# Sequence edits in a minibinder against a thioredoxin-dependent peroxiredoxin

The target is a thioredoxin-dependent peroxiredoxin from Bacillota.

Target sequence: MNYDFNLYSSQREGVSLENYKGKKLVLYFYPKDNTPGCTMEAIEFGELYDEFKKLDVEVVGISRDGVKSHKNFTAKHNLPFELLSDKDREISGQYGLLSPTKMYGKDAIKTERATFIFDEESNMIKEFRNVKPAGHAQEVLDYLKSLE

Starting binder sequence: DLYEVAEKLYYKHGEEYEDVFEFIIDAVENGDRAQLEQILEELKAEGNPKNAEIIQLLEELLAQQ

The predicted pose of the binder on its target:
Amino acid sequence: MNYDFNLYSSQREGVSLENYKGKKLVLYFYPKDNTPGCTMEAIEFGELYDEFKKLDVEVVGISRDGVKSHKNFTAKHNLPFELLSDKDREISGQYGLLSPTKMYGKDAIKTERATFIFDEESNMIKEFRNVKPAGHAQEVLDYLKSLE
Amino acid sequence: DLYEVAEKLYYKHGEEYEDVFEFIIDAVENGDRAQLEQILEELKAEGNPKNAEIIQLLEELLAQQ
Repeated sequence: MNYDFNLYSSQREGVSLENYKGKKLVLYFYPKDNTPGCTMEAIEFGELYDEFKKLDVEVVGISRDGVKSHKNFTAKHNLPFELLSDKDREISGQYGLLSPTKMYGKDAIKTERATFIFDEESNMIKEFRNVKPAGHAQEVLDYLKSLE
Repeated sequence: DLYEVAEKLYYKHGEEYEDVFEFIIDAVENGDRAQLEQILEELKAEGNPKNAEIIQLLEELLAQQ
């Protein structure tokens, strides 16, 4: 499966897996900025960010929100990591995270909450599917510690 | 505000409201009044007393224009 992307982020233009080579990467997909579950997940990753850095691991979030939304969300919660803008959900689709649904009188596409871990050479080595926000950042950190 | 109420209701009722807040927040961001009205009507039709606070929130959002 091709996991690569080229996206704008809250911090810069043209971010791909190449930009993270040399470190493990935690790439976590979430549905939408500012919803309570997505906020809880982002804050928990932020609270543990120093622990990820001690392991030489980068954390990056990705959602369909635009760069302006990501900048505001980052500033509001003092998030120490970058958020990628998958505006048309093309990358979420490549990762197999999109499902058709019907909610509130309309056809919609739901994005699965999921986390992917890449090694220092950008090979995908672990995926977490159907993620629940509470406790997930710690779950990811525990996994990474188990590799040491 | 909307996000504070969303957080409160999420902690009170758990994650079952996460999807509805995704739709509410999206509608507010896009100025989609019709979507807010549709969500309100469906929540009222459910008749579940636990939805009283989110119904009140939607009524307030629609009143602010």

All structures and the effects of all edits come from computational predictions of the interface, not from measurements.

## The Met40 patch and the Thr35–Cys38 segment of the target

Candidate 1 carries p.Tyr11Met in binder helix 1, where the tyrosine rests against target Met40. It ranks higher than the starting design, and the edit is kept. The methionine only grazes Met40, and binder Glu15 loses its salt bridge to target Lys132, so the contacts do not explain the gain.

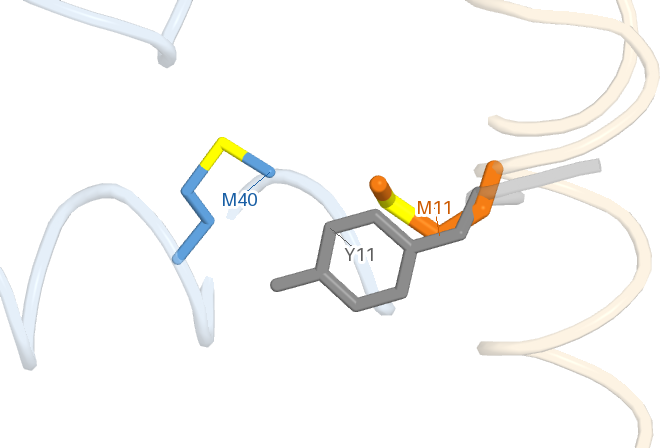
The p.Tyr11Met edit beside target Met40, with the old side chain in gray, the new one in orange and the target's residues in blue. Only one of the repeated predictions is pictured each time, with dashes for its possible hydrogen bonds; the text follows the consensus of the predictions, so the two can differ.

Candidate 2 is p.Glu18Asp + p.Gln35Asn. Glu18, in binder helix 2, hydrogen-bonds to target Thr35 and the backbone of Gly37 and Cys38, and forms a salt bridge with Arg113; Gln35, in helix 3, hydrogen-bonds to target Lys106. The pair scores below the best design so far and is dropped. Asp18 retains the links to Gly37 and Arg113, while Asn35 hardly reaches Lys106. Shorter side chains probably cost hydrogen bonds, though neither edit is isolated.

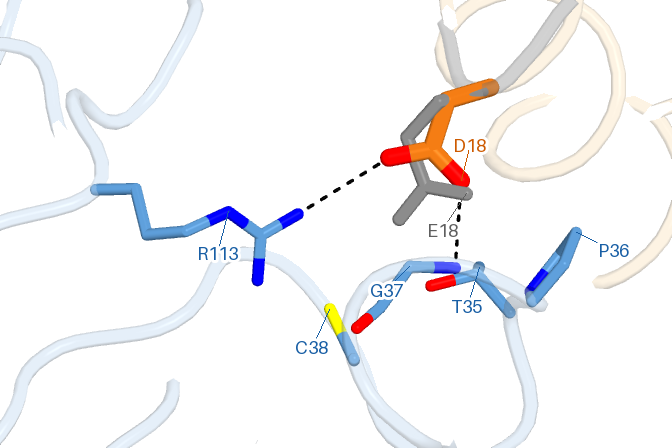
The p.Glu18Asp edit with target Thr35 to Cys38 and Arg113.

Candidate 3, p.Glu18Ser + p.Gln38Asn, changes the same glutamate and a helix 3 glutamine lying against target Tyr104 and Gly105. The calculation strongly disfavors it. Ser18 makes no lasting target contact, and Asn38 merely brushes Tyr104. Losing the polar network at binder position 18 is a plausible cause, but either edit could contribute.

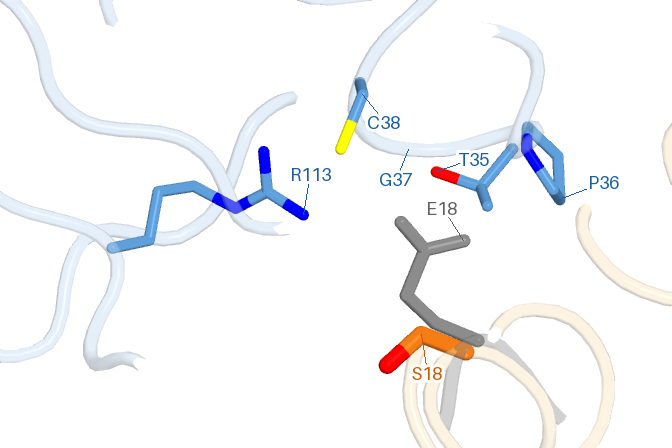
The p.Glu18Ser edit with target Thr35 to Cys38 and Arg113.

Candidate 4 is p.Glu7Tyr + p.Asn30Glu. Glu7, in helix 1, just reaches target Pro36, and Asn30, in helix 2, has no stable target partner. The combination is computed to be favorable, and both edits are carried forward. Tyr7 covers target Pro36, Thr39 and Met40, Glu30 forms a salt bridge with target Lys106, and binder Met11 settles against Met40. The gain may come from added packing, the new charge pair or both.

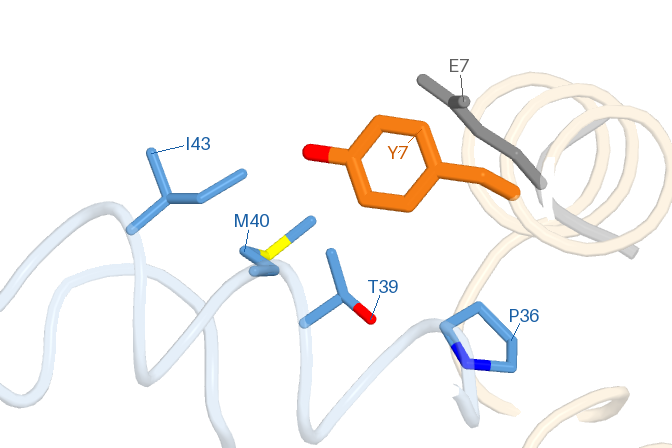
The p.Glu7Tyr edit with target Pro36, Thr39, Met40 and Ile43.

## Binder helix 2 near target Arg64 and Arg113

Candidate 5, p.Glu22Lys, replaces a helix 2 glutamate that touches target Lys32 and Thr35 and forms a salt bridge with Arg64. It ranks lower than the best design so far. Lys22 still meets Thr35 but brings a positive charge close to Arg64, probably turning attraction into repulsion.

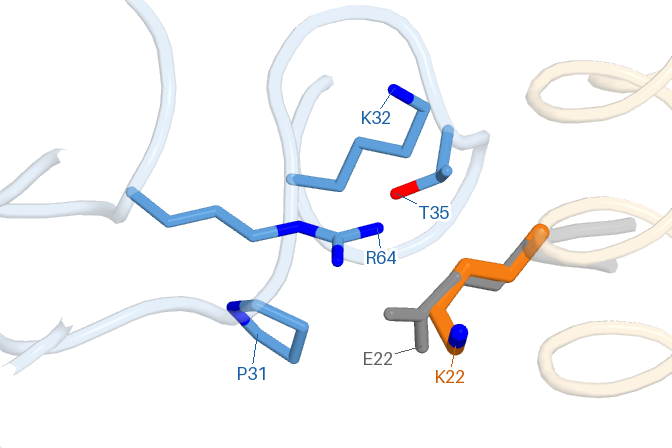
The p.Glu22Lys edit with target Pro31, Lys32, Thr35 and Arg64.

Candidate 6 applies p.Glu22Thr to the same partner of target Arg64. This edit is computed to be unfavorable, so Glu22 stays. Threonine keeps only the contact with target Thr35. Since a neutral residue also falls short, the negative charge itself appears useful here.

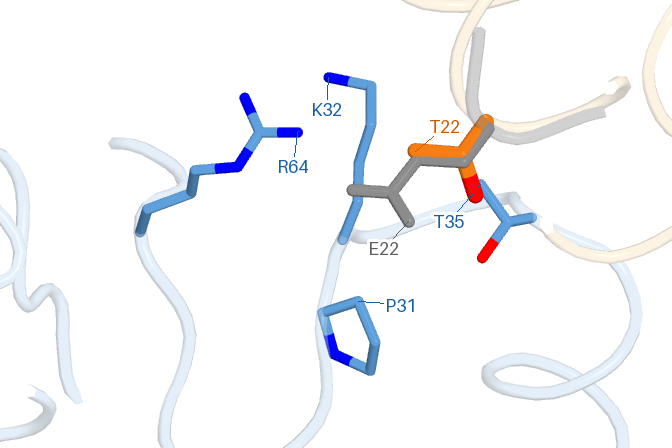
The p.Glu22Thr edit with target Pro31, Lys32, Thr35 and Arg64.

Candidate 7 is p.Glu18Gln. In the best design so far, Glu18 hydrogen-bonds to the backbone of target Gly37 and pairs with Arg113. The calculation favors the edit, which is retained. Gln18 gives up the salt bridge but keeps the Gly37 hydrogen bond and adds one to target Thr35. Together with the aspartate and serine candidates, this suggests that reach and hydrogen bonding matter more here than charge.

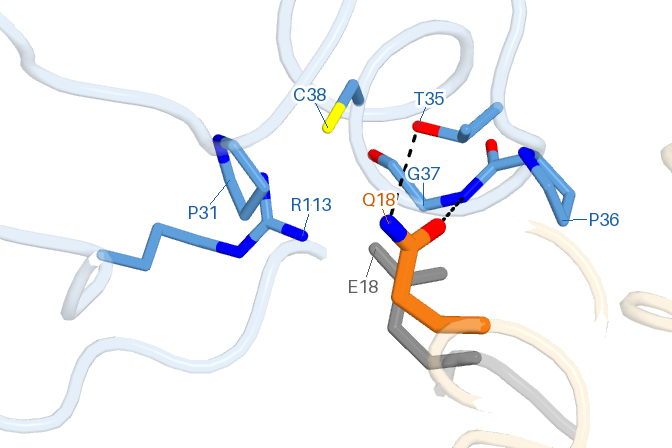
The p.Glu18Gln edit with target Pro31, Thr35 to Cys38 and Arg113.

## The target loops carrying Tyr104 and Lys32

Candidate 8, p.Glu42Asp, shortens a helix 3 side chain that leans on target Tyr104. It ranks about level with the best design so far and is not adopted. Asp42 also reaches Tyr104, which may be why either length serves.

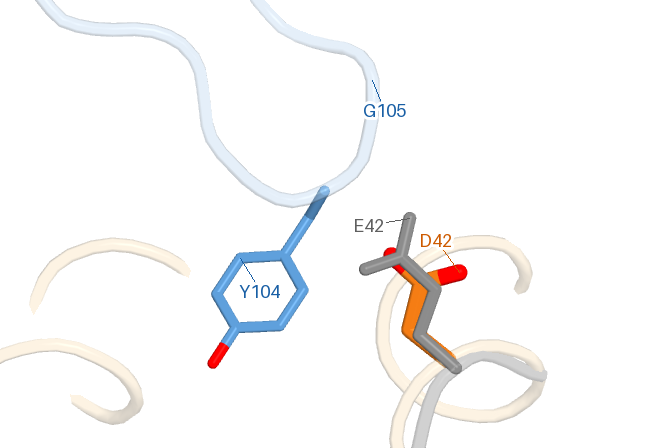
The p.Glu42Asp edit with target Tyr104 and Gly105.

Candidate 9, p.Val20Ala, trims a helix 2 residue that also contacts target Tyr104. It scores below the best design so far. Alanine still touches Tyr104, but among other shifts binder Tyr7 leaves target Pro36 and binder Met11 leaves target Met40. The bulk of valine may help hold the binder in position.

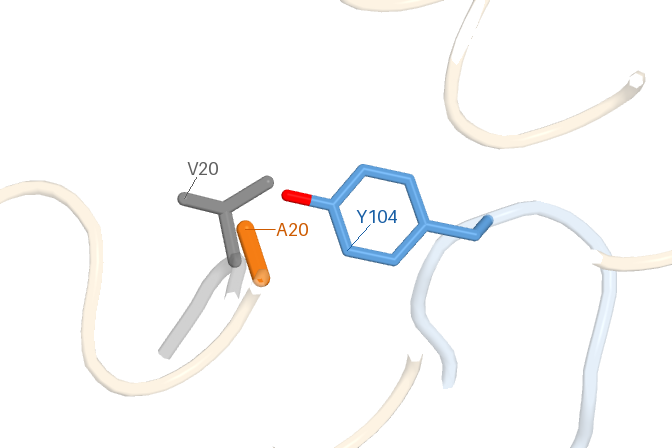
The p.Val20Ala edit beside target Tyr104.

Candidate 10 introduces p.Glu22Ile where the glutamate now lies against target Pro31 and Thr35. It ranks far lower. Ile22 contacts target Pro31 and Lys32, while binder Tyr7 loses target Pro36 and Met40. Like lysine and threonine, isoleucine removes an acid from a positively charged neighborhood, a likely cost even without a direct salt bridge.

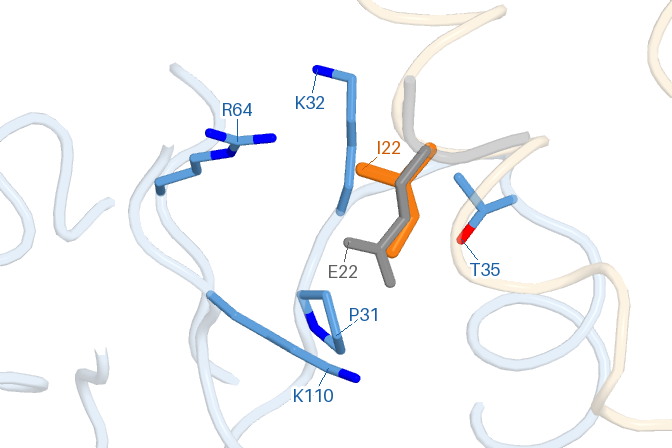
The p.Glu22Ile edit with target Pro31, Lys32, Thr35, Arg64 and Lys110.

## The interface rim and positions beyond it

Candidate 11 carries p.His13Asp at a helix 1 position with no persistent target contact. The edit is computed to be highly unfavorable. Asp13 has no target partner either, yet binder Tyr7 parts from target Pro36 and Met40. Direct contacts offer no explanation; an effect on the binder's own shape is possible.

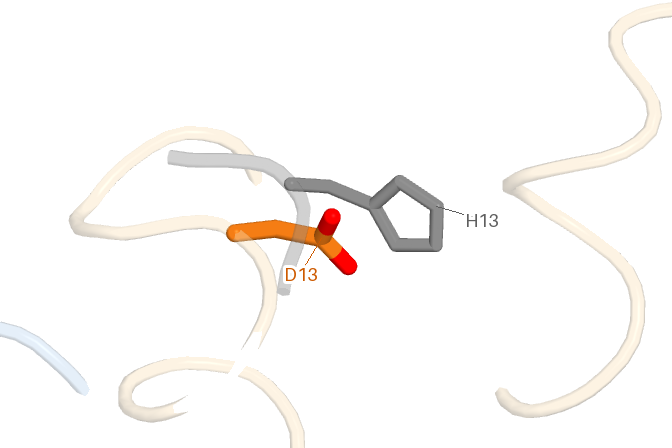
The p.His13Asp edit, with no target residue near enough to draw.

Candidate 12 is p.Glu4Asp + p.Arg33Lys. Glu4, in helix 1, skims target Lys76, whereas Arg33, in helix 3, does not engage the target. The ranking is essentially unchanged, and neither edit is kept. Asp4 gains a salt bridge to Lys76, and Lys33 remains without a target partner.

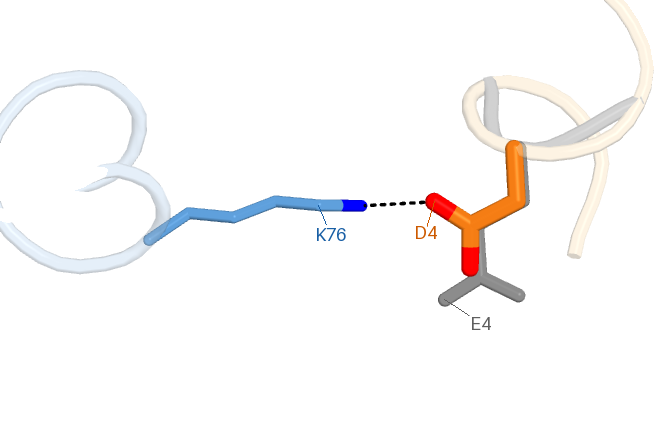
The p.Glu4Asp edit of the pair, beside target Lys76.

Candidate 13 tests p.Glu4Asp alone, at the same glancing contact with target Lys76. It scores about the same as the best design so far and is set aside. The salt bridge forms again, suggesting that this charge pair adds little, perhaps because water competes for it.

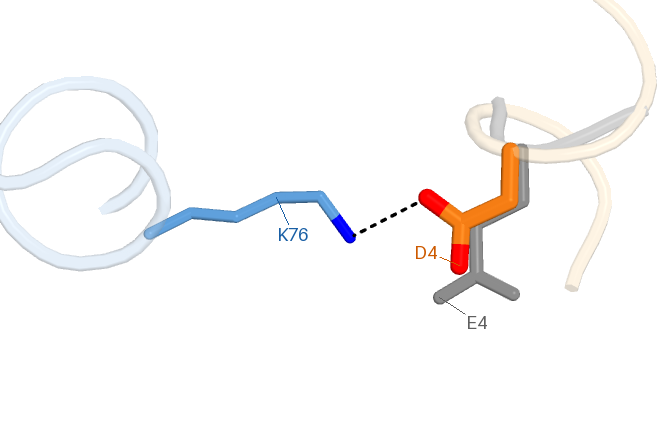
The single p.Glu4Asp edit beside target Lys76.

Candidate 14, p.Leu58Ile, alters a helix 4 residue that makes no regular contact with the target. The calculation shows no clear preference, and leucine stays. Ile58 is likewise off the interface, where the binder seems to tolerate this conservative exchange.

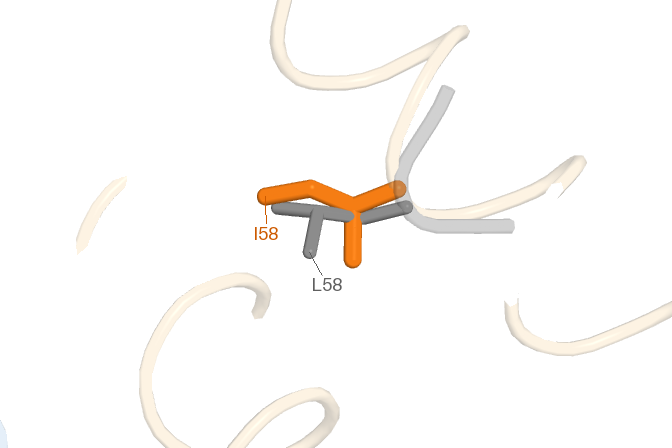
The p.Leu58Ile edit, with no target residue in drawing range.

## The face formed by binder helices 1 and 2

Candidate 15, p.Tyr10Lys, replaces a helix 1 ring lying over target Pro36, Gly37 and Met40. It scores far below the best design so far. Lys10 reaches target Pro36, Thr39 and Met40, but binder Tyr7 and Met11 both lose Met40, and Tyr7 also loses Pro36. A flexible, charged side chain probably supports this largely nonpolar cluster less well than a ring.

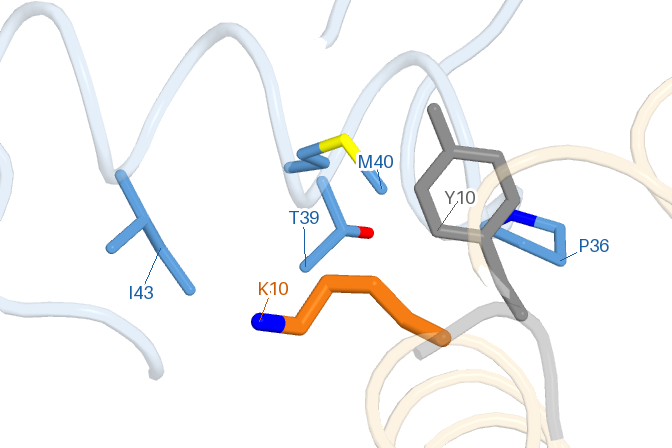
The p.Tyr10Lys edit with target Pro36, Thr39, Met40 and Ile43, the old binder superposed on the new pose.

Candidate 16, p.Glu29Phe, changes a helix 2 glutamate that forms a salt bridge with target Lys32. It is strongly disfavored by the calculation. Phe29 finds no stable target contact, and binder Tyr7 and Met11 move off target Met40. The lost charge pair may have helped anchor the whole binder.

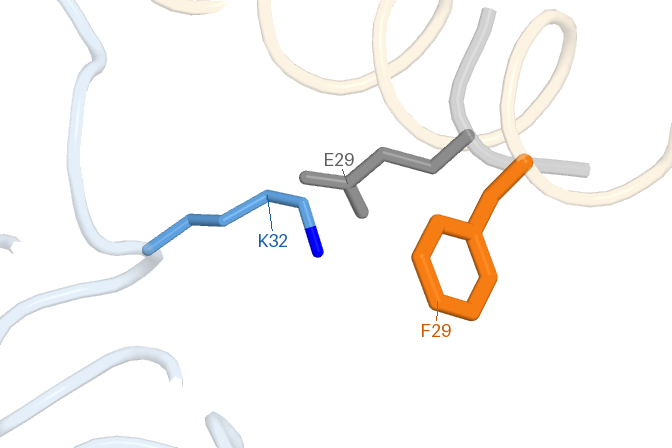
The p.Glu29Phe edit beside target Lys32.

Candidate 17, p.Val20Ala + p.Leu62Ile, changes the valine against target Tyr104 and a helix 4 leucine with no steady target partner. The pair ranks much lower than the best design so far. Ala20 keeps Tyr104, Ile62 stays off the interface, and binder Tyr7 again loses target Pro36. The drop exceeds that for p.Val20Ala alone, so p.Leu62Ile may add a cost that the contacts do not reveal.

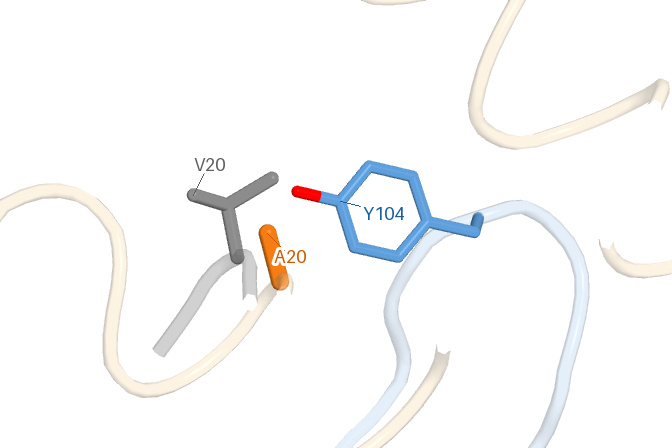
The p.Val20Ala edit of the pair, beside target Tyr104.

Candidate 18 places p.Ile25His in helix 2, where isoleucine sits against target Lys32 and Thr35. The result is computed to be markedly unfavorable. His25 contacts target Lys32 and Asn34 and hydrogen-bonds to the Asn34 backbone, but binder Tyr7 loses target Pro36 and Thr39, and binder Met11 loses target Met40. The new bond apparently cannot offset the disturbed packing.

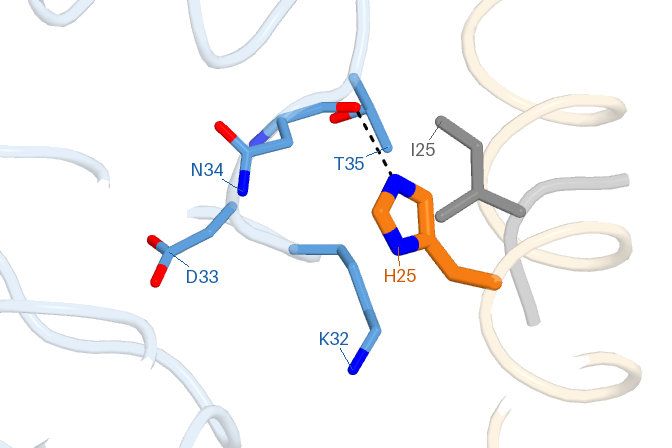
The p.Ile25His edit with target Lys32, Asp33, Asn34 and Thr35.

Candidate 19, p.Lys8Tyr, replaces a helix 1 lysine that has no sustained target contact. The ranking hardly moves, and the edit is not kept. Tyr8 also fails to engage the target, so its ring presumably adds nothing to the interface.

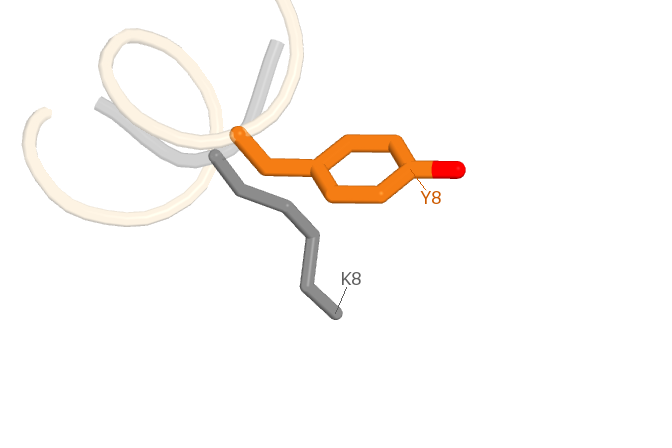
The p.Lys8Tyr edit, with no target residue close enough to show.

## The interface as a whole

The best design overall is candidate 7, which carries p.Glu7Tyr + p.Tyr11Met + p.Glu18Gln + p.Asn30Glu. It ranks far higher than the starting design, and its interface is predicted with confidence.

Final binder sequence: DLYEVAYKLYMKHGEEYQDVFEFIIDAVEEGDRAQLEQILEELKAEGNPKNAEIIQLLEELLAQQ

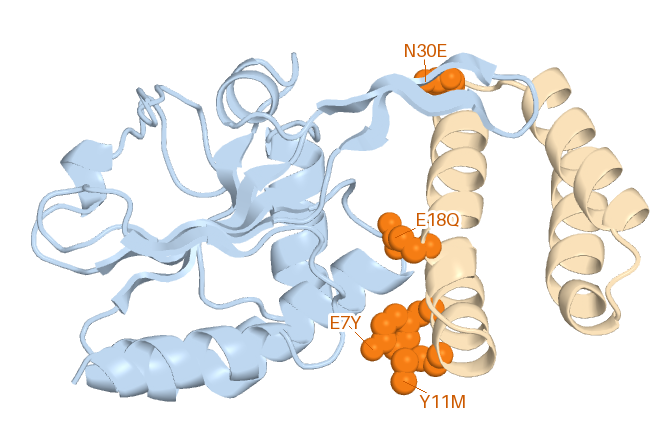
The final complex, with the target in pale blue, the binder in pale orange and the side chains that differ from the start as orange spheres.

The predictions favor aromatic and nonpolar cover for two target patches. Binder Ala6, Tyr7, Tyr10, Met11 and Phe21 surround target Pro36 and Met40, while binder Val20, Phe23 and Ile39 gather on target Tyr104. At binder position 18, they favor a side chain long enough to hydrogen-bond to target Thr35 and Gly37, with glutamine preferred over glutamate.

They also favor acids along binder helix 2, facing the target's basic residues: Glu22 near Arg64, Asp26 paired with Lys32 and Arg64, and Glu29 with Lys32. Binder Glu30 pairs with target Lys106, although its benefit is not separated from that of Tyr7.

The changes they disfavor are removing the acid at binder position 22 or 29, shrinking Val20, putting lysine at 10 or histidine at 25, and probably shortening residue 18. Aspartate at 13 is also disfavored despite lying off the interface. An added salt bridge or hydrogen bond does not ensure a predicted gain, particularly when helix 1 loses its packing on target Pro36 and Met40.